Nanobody mutations against an intraflagellar transport 122 homolog

Target, intraflagellar transport protein 122 homolog from Dreissena polymorpha, possibly one domain of it: MLLCFAVYKCAVSPTGDRLYITSYYKNKLLTLARDGTLLATYSDPALEWPHGLHVTPAGQVLVCGHRPHTVLQVGWKGESKLATLATKKEGVMWPLSVCYSSTTSSIIVGLDWDNNILVFRVE

Starting binder, a nanobody of 115 residues: QVQLQESGGGLVQPGGSLRLSCAASGSISRFPSVGWYRQPPGKQREWVATILRRGRIYYADSVKGRFAISRDNAKNTVYLQMNDLKPEDTAVYYCNAESVFEDSWGQGTQVTVSS

Folding the sequences together gives this model.
């Protein structure tokens, strides 16, 4: 399957054997092999308008659901949600970007509506 | 919760225009997002347009290019200019103001597009 649509963000697994892509208009997270073969397509109502994407050192995928106001953790295979890390209850609204800081064991979330960032410790 | 009141609905011919207003009882500038939803007859409520606190604007594909959302923070009012109206735009239109702790809705205004 050829991926010929708007790609918002991409990231590479720690080993370089997988590529993760947010497909904003299709509401999907795509997982590709090194050669471009489609390995997985992940859909979730909590991942509408997927935007920011970050792959942790452990190979897990953090992804923002821009419209549902979520930050999700998806497994390295790109097939299943491991956790909902943050929602509106934690102050996440219209998230654009996410990254993980191993130094502070925190996720950092950038917001579309505010110049400030949110920082959440992950235990 | 902030009180929201929509106005400006009515009957209009296809291709016509309407301007909806949403008056708030308090500050709308404190909300991360304010916007418009609509509920067509016999269908679920659907998102139409949103304006974020910093001014970024988003539209549903079905209205993009025909509708324009705006706001006046000094008047605590949100607007929806609807142009080139089609029969499928017939719905009750709701104003919404949303923050982490508050999800406020108006009572709605009927828009009917019919020849």
């Amino acid at each position: 399957m050829l991926l010929c649509f708007a790609v918002y963000k991409c990231a590479v697994s720690p080993t370089g054997d997988r590529l993760y892509i947010t497909s904003y208009y299709k509401n999907k997270l795509l997982t590709l092999a090194r050669d471009g073969t489609l390995l997985a397509t992940y859909s979730d109502p909590a991942l509408e308008w997927p935007h920011g994407l970050h792959v942790t050192p452990a190979g897990q995928v953090l992804v923002c659901g821009h419209r549902p106001h979520t930050v999700l953790q998806v497994g390295w295979k790109g097939e299943s949600k491991l956790a909902t890390l943050a929602t509106k209850k934690e102050g996440v609204m219209w998230p654009l970007s996410v990254c993980y800081s191993s130094t502070t064991s925190s996720i950092i979330v950038g917001l579309d509506w505010d110049n400030n960032i949110l920082v959440f410790r992950v235990e | 919760q902030v009180q929201l009141q929509e106005s400006g609905g009515g009957l209009v011919q296809p291709g016509g225009s309407l301007r909806l207003s949403c008056a708030a009882s308090g500050s709308i500038s404190r909300f991360p997002s304010v916007g418009w939803y609509r509920q067509p007859p016999g269908k679920q409520r659907e998102w139409v347009a949103t304006i974020l606190r910093r001014g970024r604007i988003y539209y549903a594909d079905s209205v993009k290019g025909r509708f324009a959302i705006s706001r006046d923070n000094a008047k605590n009012t949100v607007y929806l200019q609807m142009n080139d109206l089609k029969p499928e735009d017939t719905a009750v239109y709701y104003c919404n103001a949303e923050s982490v702790f508050e999800d406020s809705w108006g009572q709605g205004t009927q828009v009917t597009v019919s020849s």

Where does the binder sit? On a patch built mostly from target loops. Three tryptophans (W49, W94, W113) and M93 give it broad greasy surfaces, D112 and D114 make one side acidic, and K88 and K89 make another side basic. The binder's second loop (CDR2) covers W94, W113 and the acids, its third (CDR3) lies by K88, G91 and M93, and P32 in its first (CDR1) touches M93 and W113. Binder residues are numbered straight along the chain, not by an antibody scheme.

How are the effects known? Nobody has measured binding here: structures and outcomes alike are computed by a structure prediction model. Each trial is compared with the reference, the best design so far, which at first is the starting binder.

1. Would you please tell me where the variant with P to M at position 32, E to W at 98, S to D at 99 and V to Q at 100 stands relative to the reference? Far behind it, by prediction. In the reference, P32 packs on M93 and W113, E98 forms a salt bridge with K88, the backbone of S99 hydrogen-bonds to K88, and V100 packs on G91 and M93. The model cannot place the variant reliably, so its new contacts are unknown. One likely factor is that W98 has no charge to pair with K88.

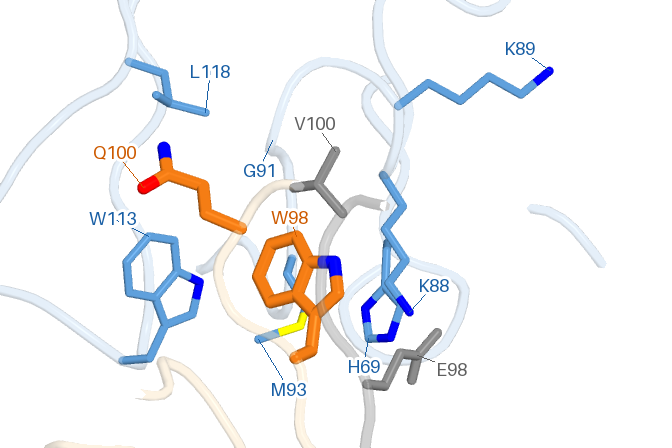
Close-up of E98W and V100Q near target residues K88, G91, M93 and W113, with the old side chain gray, the new one orange and the target's residues blue. In every panel, a dashed line is a polar contact in that particular model; the text goes by what most predictions agree on, which may be fewer bonds.

2. If L to M at position 52 and R to N at 53 were made, would the binder lose grip on the target? Yes, its grip is predicted to loosen greatly. Both residues sit in CDR2. L52 packs on W94, D112 and W113, while R53 lies on W113 and forms a salt bridge with D114. No trustworthy placement comes back for the variant. Asparagine is uncharged, so losing the pairing with D114 probably contributes.

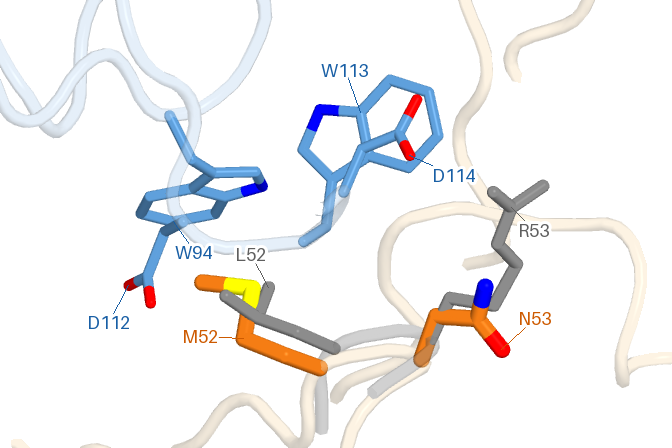
Close-up of L52M and R53N, with target residues W94, D112, W113 and D114.

3. Explain how P to K at position 32, L to S at 52, R to G at 53 and Y to F at 58 change binding. Together they badly erode it, according to the model. Besides the contacts already described for the first three, the reference has Y58, at the end of CDR2, packing on W49, H66 and D112 and hydrogen-bonding to D112. How the variant would sit is unclear. Phenylalanine lacks the hydroxyl of tyrosine, so the bond to D112 is a plausible loss, though four mutations share the result.

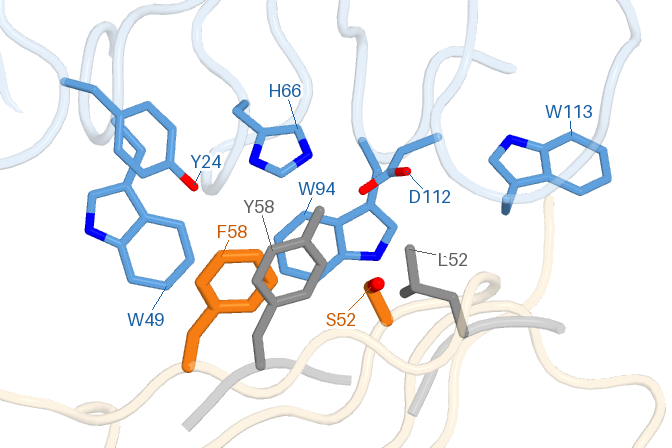
Close-up of Y58F and L52S, with target residues W49, H66, W94, D112 and W113.

4. Consider R to Y at position 53, R to N at 54, V to F at 100 and D to M at 103. Do they raise, lower, or preserve binding? They lower it sharply, in the prediction. R54 is well connected in the reference: it hydrogen-bonds to N115 and to the backbone of L111 and D112, and packs on W113 and D114. D103, in CDR3, only grazes K88. The variant's own contacts cannot be read. Tyrosine at 53 brings an aromatic ring but no positive charge for D114, which may be part of the trouble.

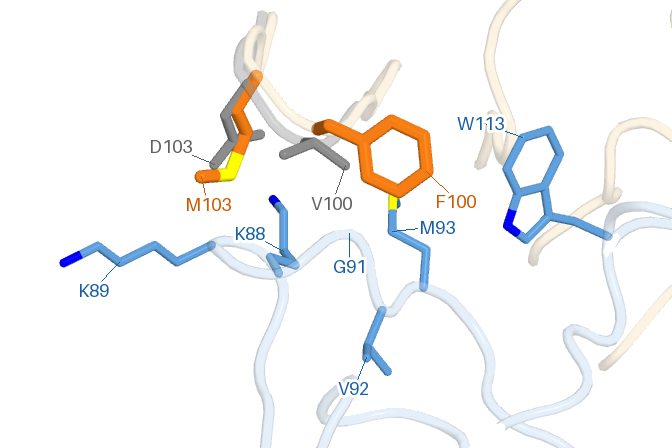
Close-up of V100F and D103M, with target residues K88, G91, M93 and W113.

5. Where does the variant with L to P at position 52 and S to T at 99 stand relative to the reference? Well behind it, as modelled. L52 is the leucine resting on W94, D112 and W113; S99 holds K88 through its backbone. The model gives no dependable position for either replacement. Proline is rigid and may not suit the shape of CDR2, but the two mutations are not separated here.

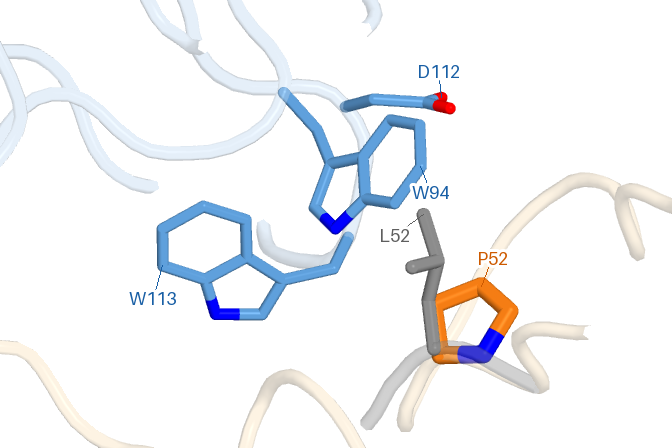
Close-up of L52P, with target residues W94, D112 and W113.

6. If R to L at position 54 and F to Y at 101 were made, would the binder lose grip? No, its grip is predicted to tighten. L54 gives up all the hydrogen bonds of R54 yet still packs on W113 and D114. Residue 101, in CDR3, has no steady contact with the target before or after. The contact list alone does not explain the gain; perhaps a greasy side chain simply suits W113 better. Both mutations are carried forward, so the reference now has L54 and Y101.

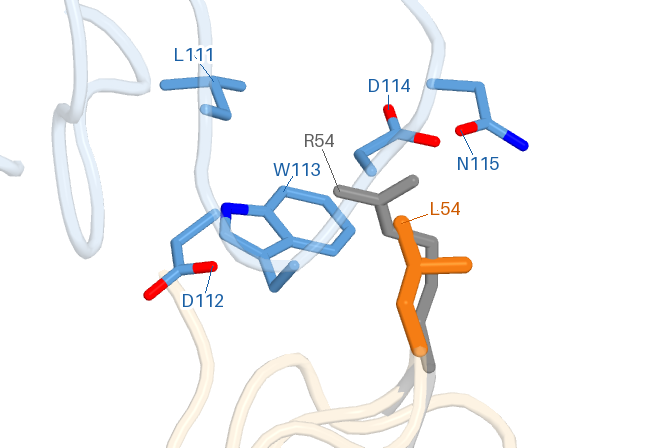
Close-up of R54L, with target residues L111, D112, W113, D114 and N115.

7. Explain how L to V at position 54 and S to R at 99 change binding. They erode it, the model suggests. V54 still packs on W113 but no longer on D114, while R99 keeps the backbone hydrogen bond to K88. Elsewhere R56 comes to pack on D112 and E98 hydrogen-bonds to H69, gains that do not rescue the variant. Valine is shorter than leucine, which may explain the lost contact. The reference keeps L54 and S99.

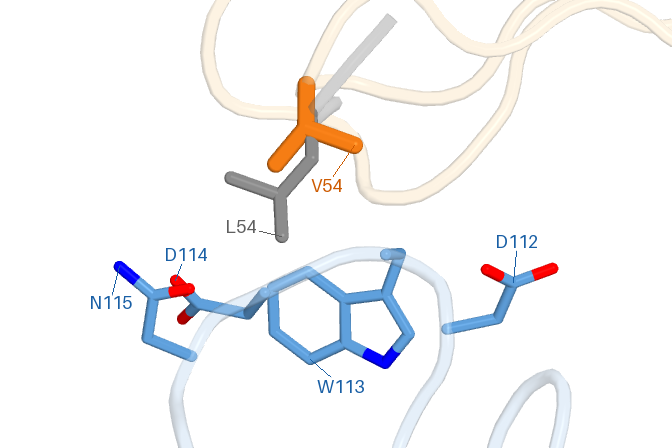
Close-up of L54V, with target residues D112, W113, D114 and N115.

8. Consider L to G at position 52 and L to E at 54. Do they raise, lower, or preserve binding? The prediction is that they lower it severely. In the reference these two CDR2 leucines both pack on W113, L52 also reaching W94 and D112, and L54 reaching D114. The variant has no settled pose to inspect. Glutamate would bring a negative charge close to the acidic D112 and D114, a likely source of repulsion, and glycine has no side chain to pack.

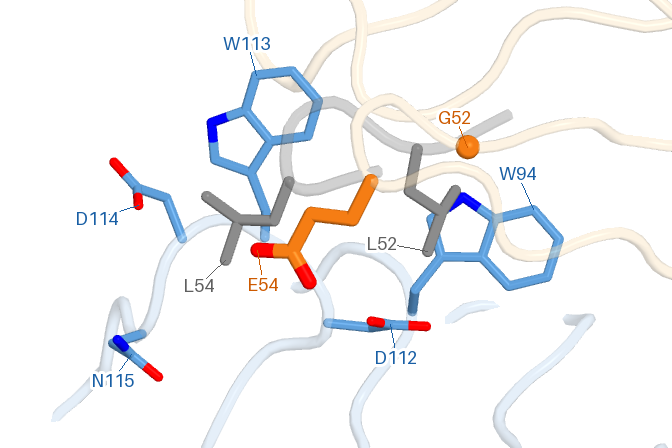
Close-up of L54E and L52G, with target residues W94, D112, W113 and D114.

9. Where does the variant with Y to G at position 58 and E to R at 98 stand relative to the reference? A long way behind, on the model's estimate. Y58 packs on W49 and H66 and hydrogen-bonds to D112; E98 packs on K88 and M93 and pairs with the charge of K88. The variant's contacts remain undetermined. Arginine at 98 would set positive against positive at K88, a probable handicap, while glycine removes the ring at 58.

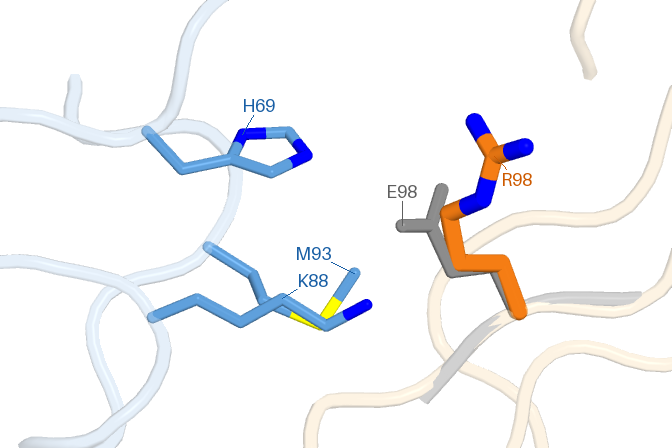
Close-up of E98R, laid onto the earlier design's pose, with target residues H69, K88 and M93.

10. If P to D at position 32, E to G at 98, S to T at 99 and V to I at 100 were made, would the binder lose grip? Yes, and by a large margin, in the model's view. These positions meet M93, W113, K88 and G91 in the reference. Nothing firm can be said about where the new side chains go. Glycine cannot form the salt bridge to K88, which is probably one cost, but the share of each mutation is unknown.

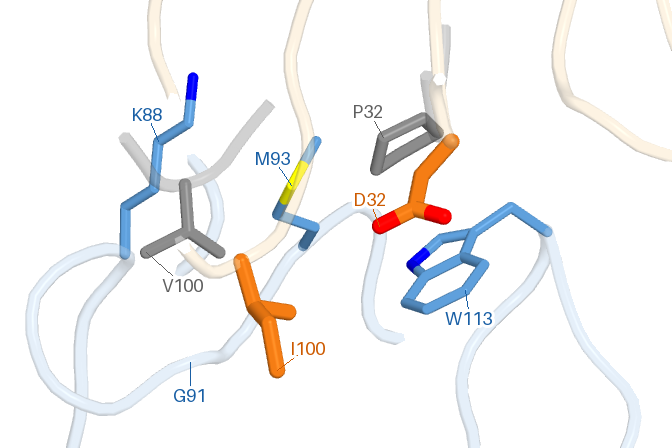
Close-up of V100I and P32D, with target residues K88, G91, M93 and W113.

11. Explain how P to A at position 32, L to R at 54, S to G at 99 and D to E at 103 change binding. The computed effect is erosion. A32 still packs on M93 and W113, G99 keeps its backbone bond to K88, and E103 only brushes K88. R54 regains a hydrogen bond to the backbone of D112 while packing on W113 and D114. So the contacts look largely intact and do not account for the drop. The reference is unchanged.

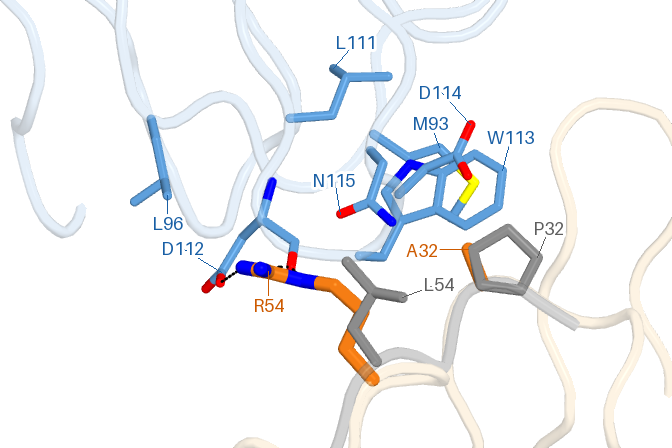
Close-up of L54R and P32A, with target residues M93, D112, W113 and D114.

12. Consider P to G at position 32, L to V at 54, Y to E at 58 and S to N at 99. Do they raise, lower, or preserve binding? They are expected to lower it drastically. Y58 is the reference's link to W49, H66 and D112, and P32 its CDR1 contact with M93 and W113. The model leaves the variant without a reliable placement. Glutamate at 58 would face the like charge of D112 and offers no ring for W49, so it is a reasonable suspect, not a proven one.

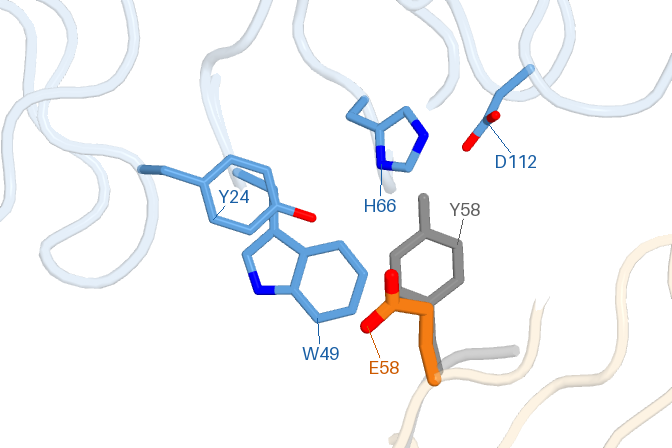
Close-up of Y58E, with target residues Y24, W49, H66 and D112.

13. Where does the variant with L to K at position 52, R to Y at 53, S to Y at 99 and V to W at 100 stand relative to the reference? Far behind, the model predicts. L52 and R53 cover W94 and W113 and reach D112 and D114, while S99 and V100 lie along K88, G91 and M93. The variant's arrangement is too uncertain to describe. Lysine puts a charge where leucine packs against tryptophans, which may be unfavorable, though any of the four could matter.

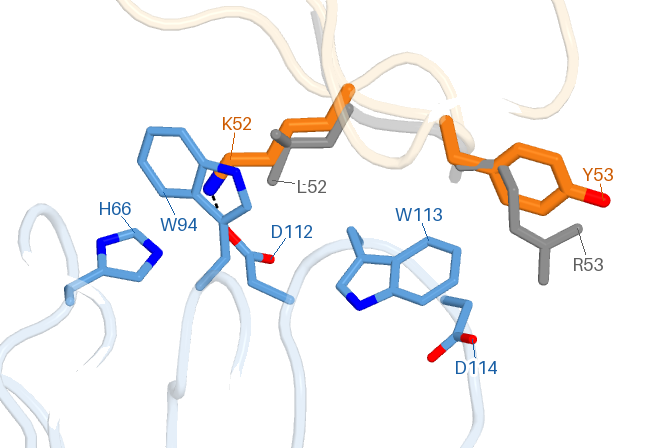
Close-up of L52K and R53Y, with target residues W94, D112, W113 and D114.

14. If L to V at position 52, L to A at 54, Y to D at 58 and V to T at 100 were made, would the binder lose grip? Yes, the predicted loss is large. All four positions pack on the target in the reference, and Y58 also hydrogen-bonds to D112. No new contact can be assigned with confidence. Aspartate at 58 would set one acid beside another at D112, a likely penalty, on top of three smaller or more polar side chains.

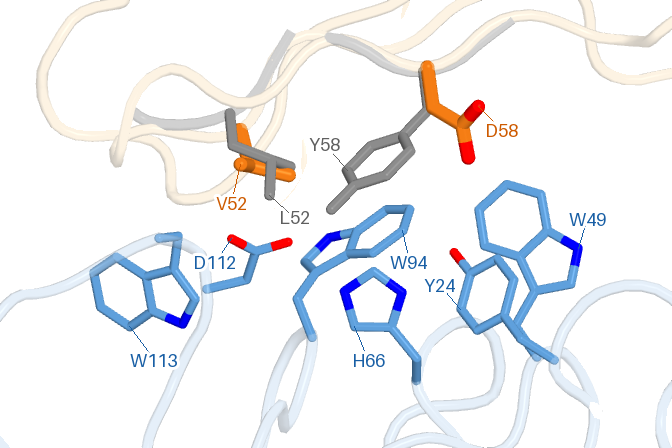
Close-up of Y58D and L52V, laid onto the earlier design's pose, with target residues W49, H66, W94, D112 and W113.

15. Explain how L to R at position 52 and R to I at 53 change binding. They cut it heavily, by the model's reckoning. The pair reverses the character of neighboring positions: the greasy residue on W94 and W113 becomes charged, and the partner of D114 becomes greasy. The model does not settle on a pose. Isoleucine cannot form a salt bridge, so the loss at D114 is a fair inference.

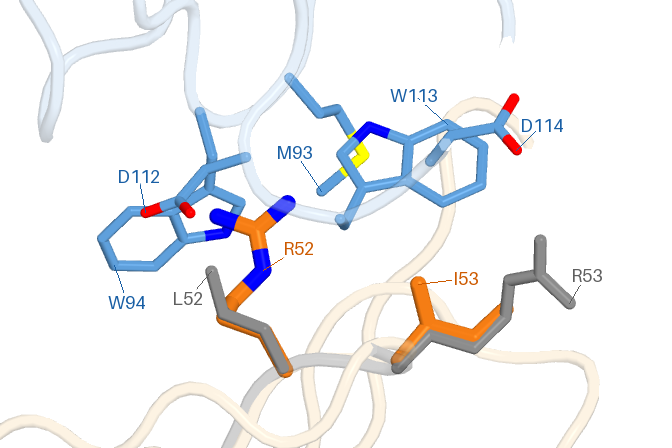
Close-up of L52R and R53I, laid onto the earlier design's pose, with target residues W94, D112, W113 and D114.

16. Consider L to V at position 52 and V to D at 100. Do they raise, lower, or preserve binding? They lower it strongly, as predicted. Here the contacts are visible: V52 still packs on W94, D112 and W113, but D100 keeps G91 and loses M93, and S99 loses its backbone bond to K88. R56 gains packing and a hydrogen bond to the backbone of D112, and E98 gains one to H69. A charged aspartate probably suits M93 poorly, yet the size of the drop is not fully explained.

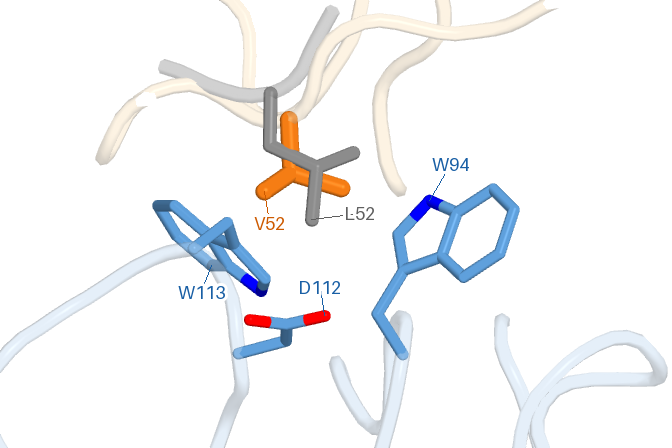
Close-up of L52V, with target residues W94, D112 and W113.

17. Where does the variant with R to S at position 30, E to D at 98, S to N at 99 and D to E at 103 stand relative to the reference? Ahead of it, by prediction. D98 keeps the salt bridge to K88 and the packing on M93, and E103 adds a second salt bridge to K88. N99 loses the backbone bond to K88, and S33 trades W94 for M93. R53 gains a hydrogen bond to the backbone of W113, and R56 packs on D112. Residue 30 touches nothing steadily. The extra acid beside K88 may help, but no single mutation is isolated. All four join the reference.

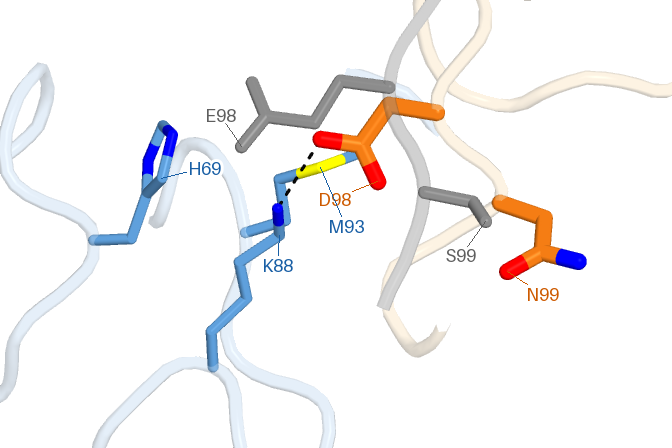
Close-up of E98D and S99N, with target residues H69, K88 and M93.

18. If P to Y at position 32, L to F at 54, Y to R at 58 and E to S at 103 were made, would the binder lose grip? Yes, very markedly, according to the prediction. The reference's Y58 now packs on W94 as well as W49, H66 and D112, and E103 pairs with K88. The variant's pose cannot be trusted. Serine has no charge to hold K88, so that salt bridge is a likely loss. The reference stands.

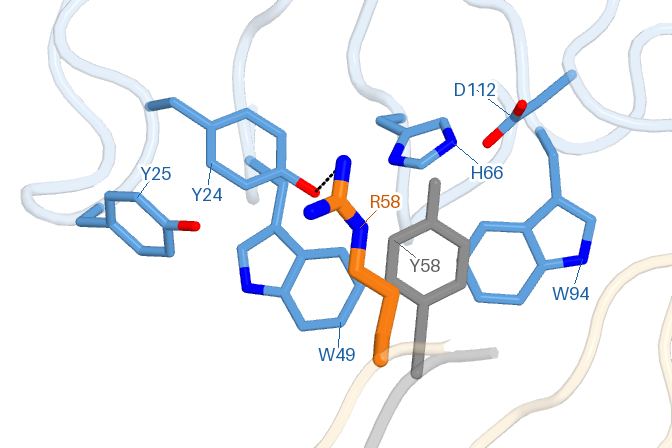
Close-up of Y58R, with target residues W49, H66, W94 and D112.

Which design is best overall? The one from trial 17, which carries S30, L54, D98, N99, Y101 and E103. It is predicted to be far ahead of the start, with an interface modelled at moderate confidence.

Final binder: QVQLQESGGGLVQPGGSLRLSCAASGSISSFPSVGWYRQPPGKQREWVATILRLGRIYYADSVKGRFAISRDNAKNTVYLQMNDLKPEDTAVYYCNADNVYEESWGQGTQVTVSS

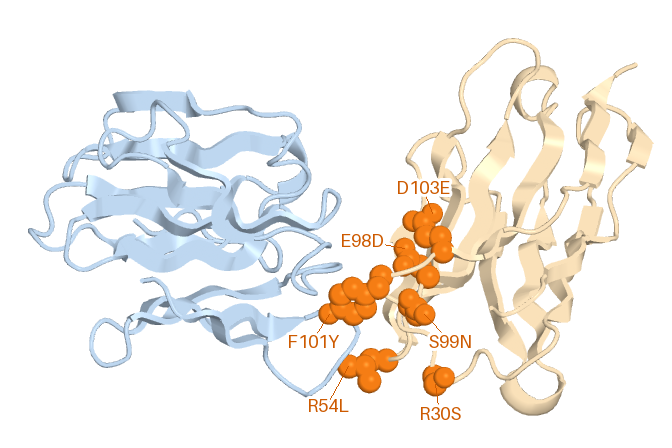
The whole final complex, target pale blue and binder pale orange, with the side chains that differ from the start as orange spheres.

What does this target want from a binder? The predictions favor a greasy CDR2 center flanked by a positive charge. Position 52 does best as leucine: every replacement falls far behind, even valine with its contacts kept, though always alongside other mutations. Position 53 favors arginine, which pairs with D114; none of the uncharged replacements holds up. At 54, leucine is favored over arginine in both directions of the swap, again with companions.

Position 58 favors tyrosine, whose ring meets W49 and H66 and which also bonds to D112. Neither phenylalanine, glycine, arginine nor an acid replaces it successfully. Near K88, an acid at 98 is favored, and glutamate at 103 looks useful once it forms its own salt bridge. The backbone bond from 99 seems dispensable, since the best design lacks it. Proline at 32 and valine at 100 are the safest choices seen, but their replacements were never tested alone.

What should be avoided? Acids facing D112 and D114, a positive charge facing K88, and the loss of bulk or ring where the binder covers the tryptophans. W47, T50 and R56 also touch the target but were never varied, so their importance remains open.